Biochemist: The target is an ECF-subfamily RNA polymerase sigma-70 factor from Nocardioides, possibly just one domain of it.

Target sequence: MSPAVDESHVALVEALRQLPEAQRRALVLHHIADLSVHAVAAEVGVPEGTIKARLSRGRTALAVLLADPDDRPRGGLQEGASHA

Starting antibody Fv, numbered sequentially along each chain: VH: QVQLPESGPRLVKPSETLSLTCSVSGESMPGSYYIDTWIRQHPGKGLEWIGNIDLREHTNYSPSLKTRLTISIDTSKNQFYLRLNSATAADTAVYYCARLILTYFSGTGSFSRRGVWGQGTTVTVSS VL: DIVMTQSPLSLPVTPGEPASISCRSSQSLEDGSLFDRIDWYLQKPGQSPQLLIYLAAIRASGVPDRFSGSGSGTYFTLKISRVEAEDVGVYYCMQYGNDPRTFGQGTKVEIK

Structure prediction before any mutation:
């Protein structure tokens, strides 16, 4: 009920669905569920370094997917470009 | 309708142990993750995080309270607990418990996130 | 410990007008704005706190869209586009990017 009708939640969920499952799960458990990297590693059954890598790649991909189109370079999307 | 009533003695004598129970009731979904938290609010002041515990019993404590503080959980009773030893008047506050509930649906990759707070209980530490 | 500094500490408002509250952290809360680990809470008089915004910008379920959060790194803002009488109370930011979790001092919003 509530999660399905929350517009800000829906946008985040849609962006997360576009990520590889391993990255999505790590992001959800660590950033949304507020589990430590150690706890996520234990839950998923992989080393902490693997979780850190998944979080890093996942955050980068998610930032692109949620970016305001007006902040993107002219001529469309630019994969992997630095915008900061 | 997840509810988290706090219970325990409202008056605690100095040097005794402040003990509270948070009893969680209401719906929960399979595959949910919980982080259970204690927060307090001194008279006329803001909120202070005390500590939390997860389902694997991993705890995090506020450094200012750590030497006197124990947070524990009993999953069979759906309860979690606060013990604060060597109470002083500075521990007089309203104490809240809260539960972060996350359910992750691996089939769809969607999730549900809720943070639910108890109504709070006033504890006075006084002679 | 990460110190969260709110401004202003007292905010008298006129119904129908916008309001803005800021929160500054002593350390960065995340890489990038979408995952800055900061929540905003409202504590109405006599009530327990309720979550308004999580991860700096995501409205919690049931929160009216007049509330919005923004910011990144060390500076974060909660905005109310049109204040209503029911919005009075004390607003807190809380960081959870590092332990211990810490709250700002609170901003008391009241009708003037």
């Amino acid at each position: 009920m509530s999660p399905a009708v929350d517009e800000s939640h829906v946008a985040l969920v849609e962006a997360l669905r576009q990520l590889p499952e391993a990255q999505r799960r790590a992001l959800v458990l660590h950033h949304i569920a507020d589990l430590s990297v150690h706890a996520v590693a234990a839950e998923v059954g992989v080393p902490e370094g693997t979780i850190k890598a998944r979080l890093s790649r996942g955050r980068t991909a998610l930032a692109v997917l949620l970016a305001d189109p007006d902040d993107r370079p002219r001529g469309g999307l630019q994969e992997g470009a630095s915008h900061a | 309708q997840v509810q988290l009533p706090e219970s325990g003695p409202r008056l605690v004598k100095p040097s005794e142990t402040l003990s509270l129970t948070c009893s969680v009731s209401g719906e929960s979904m399979p595959g949910s993750y919980y982080i259970d938290t204690w927060i307090r609010q001194h008279p006329g002041k803001g909120l202070e995080w005390i500590g939390n515990i997860d389902l694997r019993e991993h705890t995090n404590y506020s450094p200012s309270l750590k030497t006197r503080l124990t947070i524990s959980i009993d999953t069979s009773k759906n309860q979690f607990y606060l013990r604060l030893n060597s109470a002083t008047a500075a521990d007089t506050a309203v104490y809240y418990c809260a539960r972060l509930i996350l359910t992750y649906f691996s089939g769809t990759g969607s999730f549900s996130r809720r943070g639910v707070w108890g109504q709070g209980t006033t504890v006075t530490v006084s002679s | 410990d990460i110190v969260m500094t709110q401004s202003p500490l007292s905010l008298p408002v006129t119904p129908g007008e916008p309001a803005s509250i800021s929160c500054r952290s002593s350390q960065s809360l995340e890489d990038g704005s979408l995952f800055d680990r900061i929540d905003w809470y409202l504590q109405k008089p006599g009530q327990s706190p309720q979550l308004l915004i999580y991860l700096a910008a995501i409205r919690a379920s049931g929160v009216p869209d007049r509330f919005s959060g923004s910011g990144s790194g060390t500076y974060f803002t909660l905005k109310i586009s049109r204040v209503e009488a029911e919005d009075v109370g004390v607003y807190y930011c809380m960081q959870y990017g590092n332990d211990p979790r810490t709250f700002g001092q609170g901003t008391k919003v009241e009708i003037k």

Structural biologist: Every structure and outcome here is a computed prediction, with no lab measurement behind it.

Biochemist: In the first round, does VL Tyr54→Asp + VL Leu55→Ile improve binding?

Structural biologist: No, it's a predicted regression. Framework Tyr54 grazes target His9, and Leu55 in CDR-L2 grazes target His31 and Ile32. The variant has no reliable pose, and such light contacts don't explain why. The starting design remains the current lead.

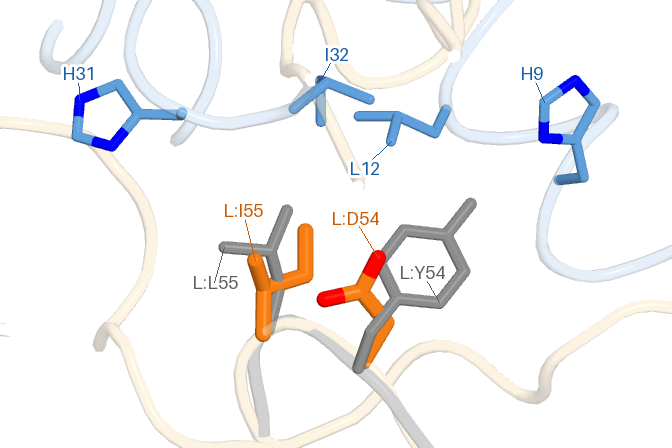
VL Tyr54→Asp + VL Leu55→Ile overlaid on the earlier pose near target His9, His31 and Ile32, with old side chains gray, new ones orange and target residues blue. Each close-up shows one of several predicted models, with close polar atoms joined by dashes; the text counts only contacts that most of the models share.

Biochemist: What happens if we go with VH Tyr33→Leu + VH Asp54→Gly + VL Phe35→Ser?

Structural biologist: Predicted binding gets weaker, with no dependable pose. Tyr33 in CDR-H1 rests against target Leu29 and Glu43 and hydrogen-bonds to the glutamate, which leucine cannot do. Asp54 only brushes target Ala39, and Phe35 has no stable contact. The tyrosine is my suspect, but the swaps come together.

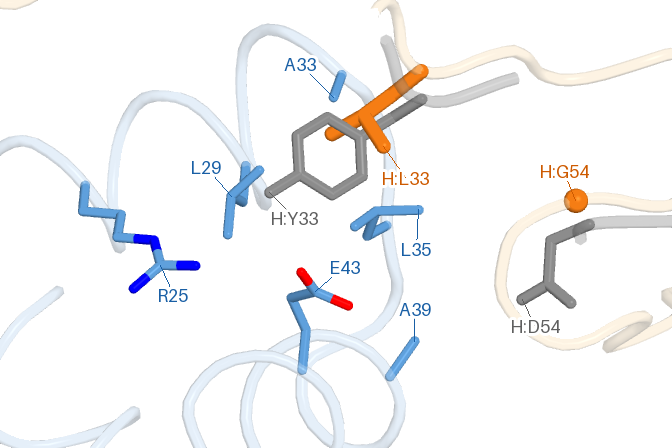
VH Tyr33→Leu + VH Asp54→Gly overlaid on the earlier pose near target Leu29, Ala39 and Glu43.

Biochemist: How's binding affected by VH Gly109→Asp + VH Phe111→Ile + VH Arg113→Ala?

Structural biologist: Negatively, in the prediction. All sit in CDR-H3. Phe111 lies against a largely nonpolar helical patch of target His9, Val13, Leu16, Val28 and Ile32. Arg113 leans on Ile32 and hydrogen-bonds to its backbone, while Gly109 skims target Arg24. The variant's placement is uncertain; smaller side chains at 111 and 113 plausibly give up too much contact.

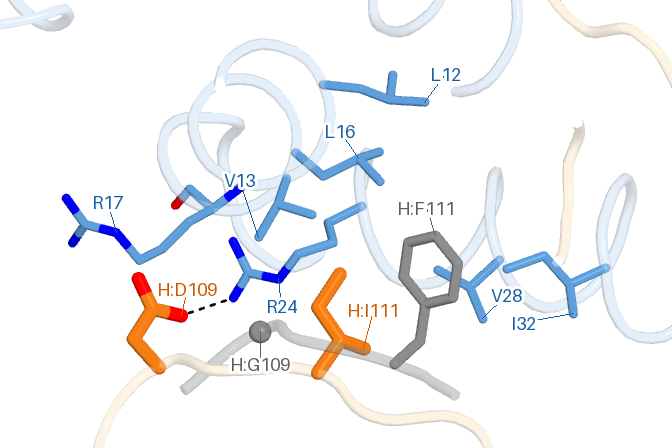
VH Phe111→Ile + VH Gly109→Asp with target Val13, Leu16, Arg24, Val28 and Ile32.

Biochemist: Would VH Leu102→Phe + VL Phe35→Gly disrupt binding?

Structural biologist: No, predicted binding looks undisturbed, though the pose is different. Leu102 in CDR-H3 touches target Val28 and Ala33, whereas phenylalanine meets Ile32, another nonpolar partner. VL position 35 has no lasting contact either way. The current lead stays.

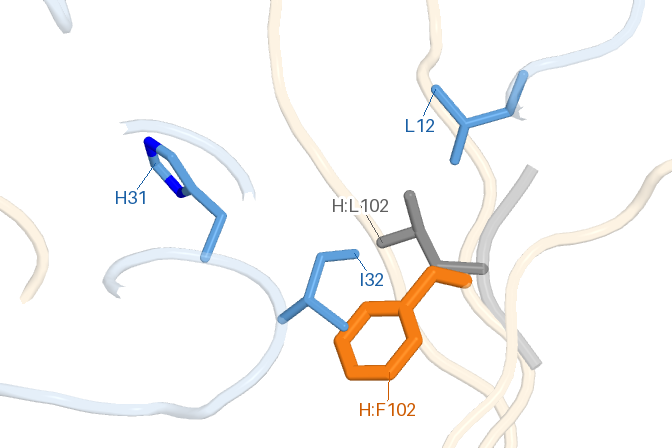
VH Leu102→Phe, with the old binder overlaid on the new pose, near target Leu12, His31 and Ile32.

Biochemist: Would you keep or drop VH Arg113→Ser + VL Phe35→Ile?

Structural biologist: Drop it; predicted binding suffers badly, and no convincing pose emerges. Serine is probably too short to replace arginine's bond to the target Ile32 backbone. Phe35 has no firm contact to lose, which points toward Arg113 without isolating it.

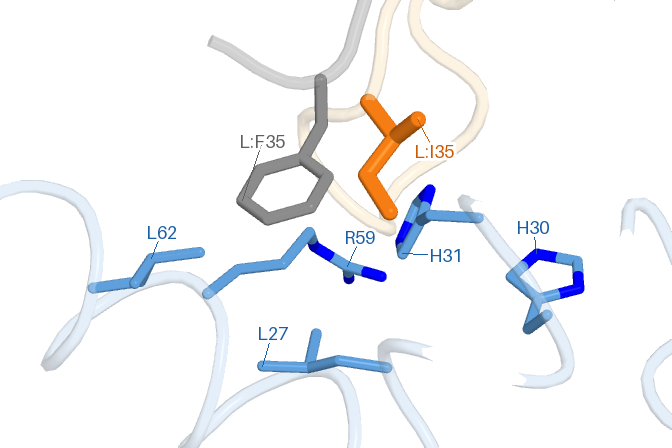
VL Phe35→Ile overlaid on the earlier pose near target His30, His31, Arg59 and Leu62.

Biochemist: True or false: VH Leu102→Phe + VL Tyr54→Ile makes a weaker binder.

Structural biologist: False; predicted binding barely shifts. Phe102 retains target Val28 and Ala33 and adds Leu29 and Ile32, while VL Ile54 loses the faint touch on target His9. As the pose moves, VH Phe111 leaves target His9 and Leu16, and VL Arg37 loses its hydrogen bond to target His31. Gains and losses may cancel, so the current lead stands.

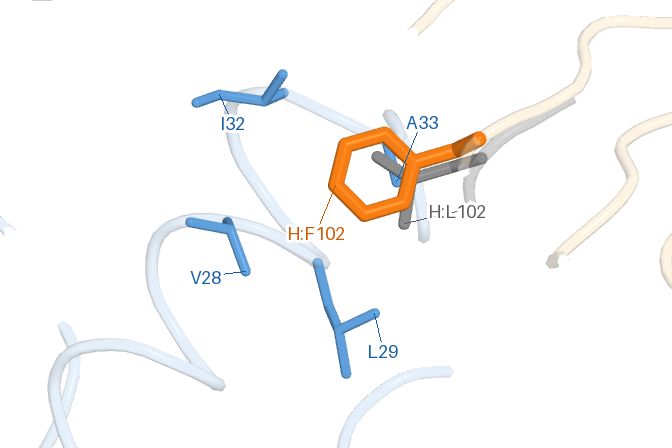
VH Leu102→Phe with target Val28, Leu29, Ile32 and Ala33.

Biochemist: Is VH Thr108→Trp + VL Tyr54→Ser an improvement?

Structural biologist: No, a predicted regression, without a trustworthy pose. Thr108 in CDR-H3 makes a backbone hydrogen bond to target Arg17. Tryptophan has the same backbone, but its bulk might reshape the loop. Removing the Tyr54 ring beside target His9 could also matter.

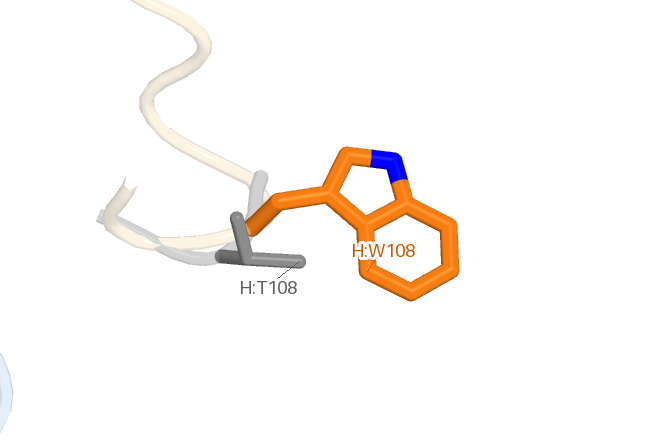
VH Thr108→Trp, with no target residue close enough to draw.

Biochemist: What happens with VH Tyr104→Gln + VH Phe111→Trp + VH Ser112→Thr?

Structural biologist: Binding is expected to weaken, and the pose is unresolved. Tyr104 in CDR-H3 hydrogen-bonds to target Glu21 and Arg24 and lies along Arg25 and Val28. Glutamine offers polar groups but no broad ring, and tryptophan may overfill Phe111's patch. Ser112 has no regular partner. I can't apportion the loss.

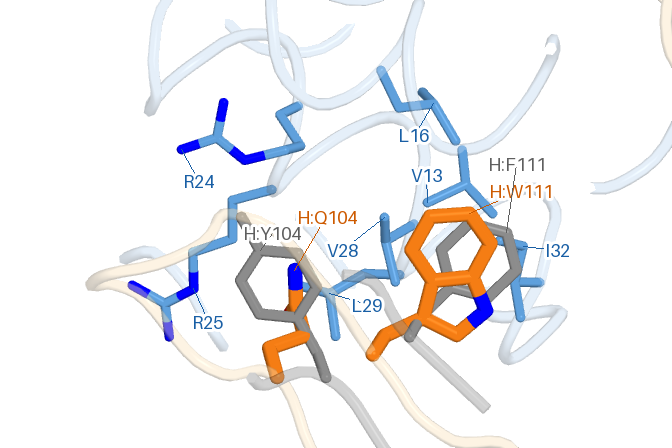
VH Phe111→Trp + VH Tyr104→Gln with target Val13, Leu16, Arg24, Arg25 and Val28.

Biochemist: How does VL Leu55→Gln affect binding?

Structural biologist: Negatively, by prediction, and the variant finds no reliable pose. Leucine only grazes target His31 and Ile32, yet this lone swap is costly. Its shape and nonpolar character may suit that edge or support the neighboring loops.

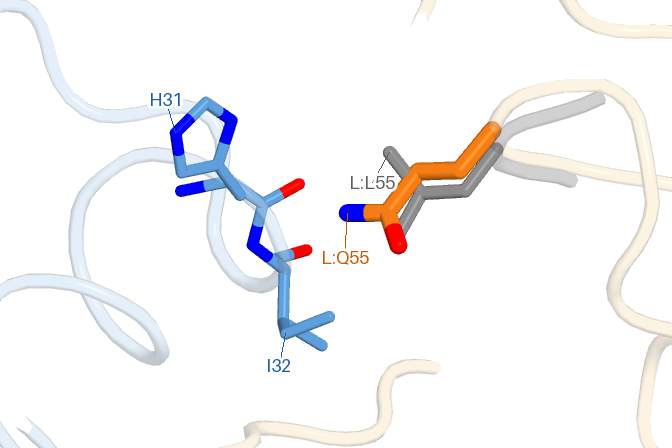
VL Leu55→Gln overlaid on the earlier pose beside target His31 and Ile32.

Biochemist: Would VH Asn60→Tyr + VL Asp31→Glu disrupt binding?

Structural biologist: No, it greatly enhances predicted binding and becomes the current lead. Asn60 in CDR-H2 has no steady partner, but the longer tyrosine hydrogen-bonds to Ser36 in a target loop. Nearby, VH His58 settles against target Ala39. VL position 31 in CDR-L1 shows no stable contact before or after. Tyrosine's reach is an appealing explanation, but the credit belongs to the pair.

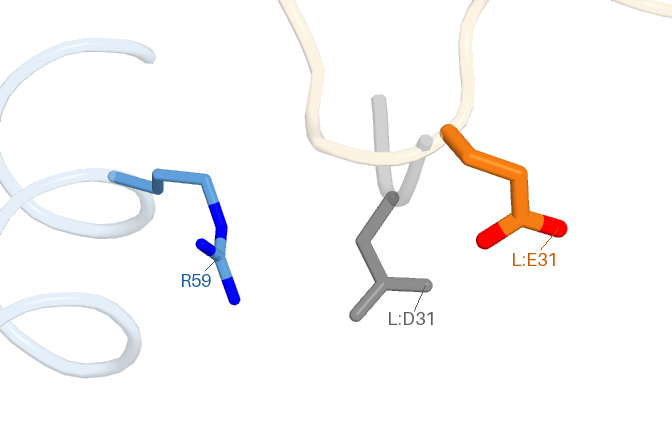
VL Asp31→Glu near target Arg59.

Biochemist: Keep or drop VH Arg56→Lys + VH Ser106→Pro + VL Gly97→Leu?

Structural biologist: Keep it as the current lead; predicted binding improves. In CDR-H2, Arg56 rests on target Ala42, whereas lysine forms a salt bridge with Glu43. Ser106 skims target Glu21 and Arg24; proline makes a backbone hydrogen bond to Arg24 and may stiffen CDR-H3. VL position 97 stays without a steady partner, and VH Tyr104 loses its packing against target Glu21. No swap is isolated.

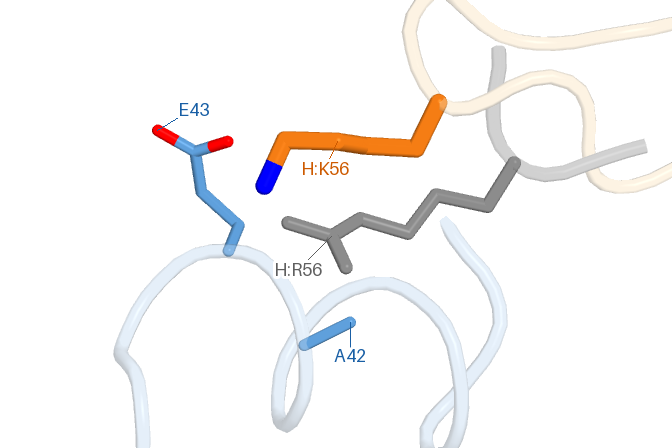
VH Arg56→Lys with target Ala42 and Glu43.

Biochemist: True or false: VH Gly115→Tyr makes a weaker binder.

Structural biologist: False, it's predicted to be stronger and becomes the current lead. Neither residue at this CDR-H3 position holds a target contact. The pose shifts, bringing VH Phe111 onto target Leu12 and taking VH Leu102 off target Ile32. I infer an indirect effect, perhaps from restraining a flexible loop.

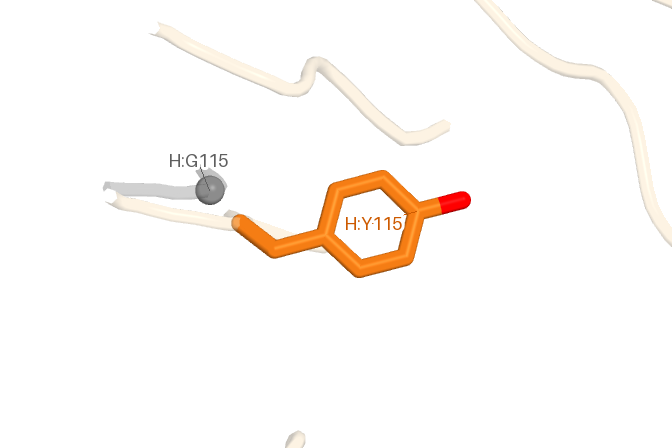
VH Gly115→Tyr, with no target residue close enough to draw.

Biochemist: Does VH Arg113→Thr represent an improvement?

Structural biologist: No, a large predicted regression. Threonine hardly reaches target Ile32 and loses the hydrogen bond to its backbone. The pose shifts and VH Phe111 leaves target Leu12 and Leu16. VH Lys56 regains its bridge to target Glu43 and VH Leu102 returns to Ile32, without making up the loss. This lone swap suggests arginine's long reach anchors the loop, consistent with the alanine and serine variants.

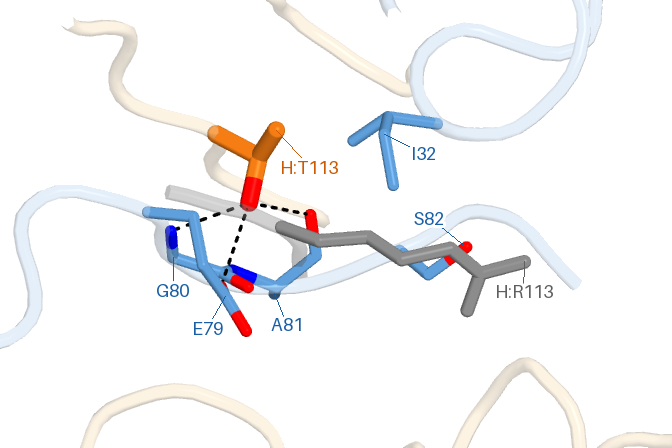
VH Arg113→Thr with target Ile32 and the stretch from Glu79 to Ser82.

Biochemist: What happens if we go with VL Ser61→Phe?

Structural biologist: Nothing really; predicted binding is roughly unchanged. Serine in CDR-L2 has no steady contact, while phenylalanine reaches target Met1 and Pro3. A chain end is often mobile, so touching it may bring little. The current lead stays.

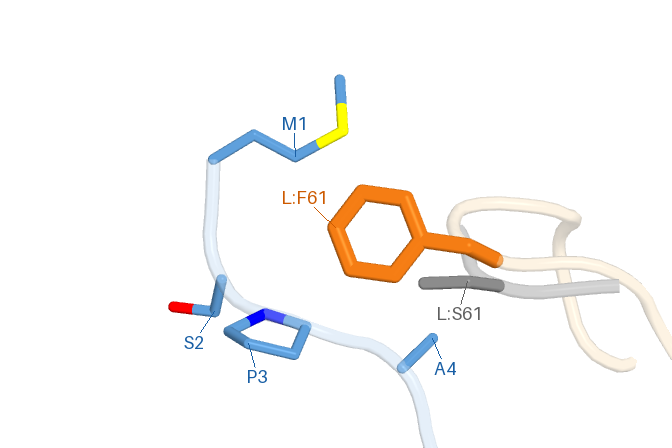
VL Ser61→Phe with target Met1, Ser2, Pro3 and Ala4.

Biochemist: How's binding affected by VH Tyr33→Trp + VL Glu31→Leu + VL Leu34→His?

Structural biologist: Very negatively, the prediction says. Trp33 keeps target Leu29 and Glu43 and adds Leu35, but loses tyrosine's hydrogen bond to Arg25. In the current lead, VL Glu31 hydrogen-bonds to target His30 and touches His31; leucine keeps only the latter. VL Leu34 lies on target Arg59, Leu62 and Ala63, which histidine trades for Leu66. VH Ile35 and Tyr60 also lose packing on target Asp34 and Ser36, respectively. The damage may be cumulative.

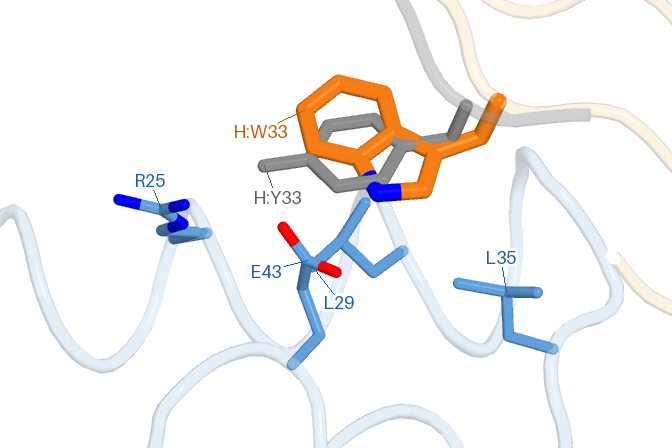
VH Tyr33→Trp with target Arg25, Leu29, Leu35 and Glu43.

Biochemist: Would VH Tyr104→Glu + VL Ser33→Arg + VL Leu55→Ile disrupt binding?

Structural biologist: Yes, predicted binding is disrupted. Glu104 forms a salt bridge with target Arg25 but gives up tyrosine's hydrogen bonds and broad packing. VL Arg33 newly reaches target Ala63, VL Ile55 presses more firmly on target Ile32, and VH Ile35 leaves target Asp34. As with glutamine, losing the ring at 104 may be the cost, though neither variant isolates it.

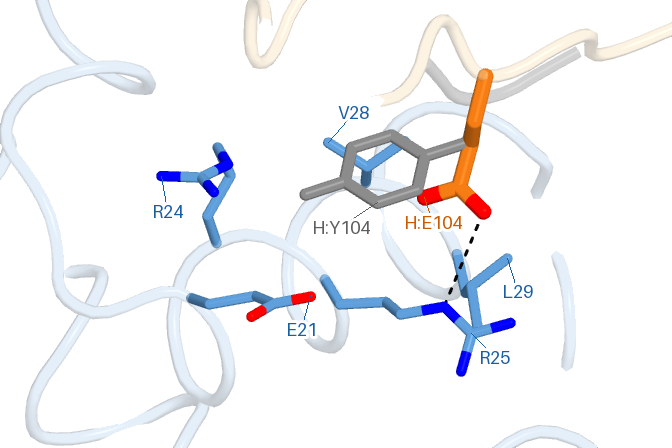
VH Tyr104→Glu with target Glu21, Arg24, Arg25 and Val28.

Biochemist: Would you keep or drop VL Arg37→Lys + VL Ala57→Ser?

Structural biologist: Either way; predicted binding doesn't shift, so the current lead stands. In CDR-L1, Arg37's salt bridge with target Asp34 gives way to a lysine hydrogen bond with His31. Ala57 brushes target Ser8 and Pro73, serine only Ser8, and VL Leu34 picks up target Leu66. It looks like an even trade.

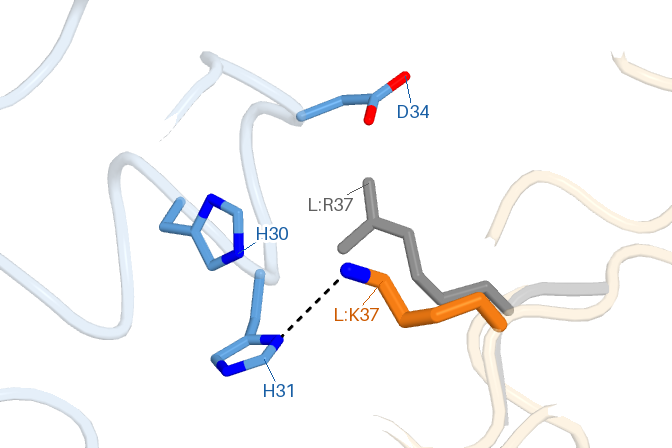
VL Arg37→Lys with target His30, His31 and Asp34.

Biochemist: Which design comes out best overall?

Structural biologist: The one carrying VH Arg56→Lys + VH Asn60→Tyr + VH Ser106→Pro + VH Gly115→Tyr + VL Asp31→Glu + VL Gly97→Leu. It is predicted to bind far better than the start, with a confidently modelled interface.

Its sequence: VH: QVQLPESGPRLVKPSETLSLTCSVSGESMPGSYYIDTWIRQHPGKGLEWIGNIDLKEHTYYSPSLKTRLTISIDTSKNQFYLRLNSATAADTAVYYCARLILTYFPGTGSFSRRYVWGQGTTVTVSS VL: DIVMTQSPLSLPVTPGEPASISCRSSQSLEEGSLFDRIDWYLQKPGQSPQLLIYLAAIRASGVPDRFSGSGSGTYFTLKISRVEAEDVGVYYCMQYLNDPRTFGQGTKVEIK

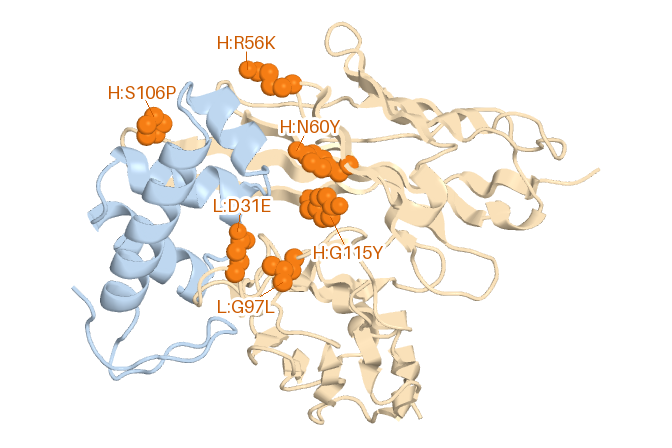
The whole final complex, with the target pale blue, the binder pale orange and side chains that differ from the start as orange spheres.

Biochemist: What does this target want from a binder?

Structural biologist: The predictions favor nonpolar cover for its helices around Leu12, Leu16, Val28 and Ile32, supplied by VH Phe111 and leucine or phenylalanine at VH 102. Long, positive VH Arg113 reaches the target Ile32 backbone. Tyrosines combine packing with hydrogen bonds: VH 104 at target Glu21 and Arg24, VH 33 at target Arg25 and Glu43, and VH 60 at target Ser36. Tyrosine at VH 115 seems to help indirectly.

On the light chain, the favored design has VL Arg37 and Arg101 pairing with target Asp34, though lysine at 37 is tolerated. VL Arg59 pairs with target Asp6, VL Glu31 bonds to target His30, and nonpolar VL Leu34 and Phe35 cover target Leu62.

The predictions argue most clearly against shortening VH Arg113 or putting glutamine at VL 55. Replacing VH Tyr33, Tyr104 or Phe111 also looks risky, though that evidence comes from combined swaps. Extra contact with the target's N-terminus brings no predicted gain.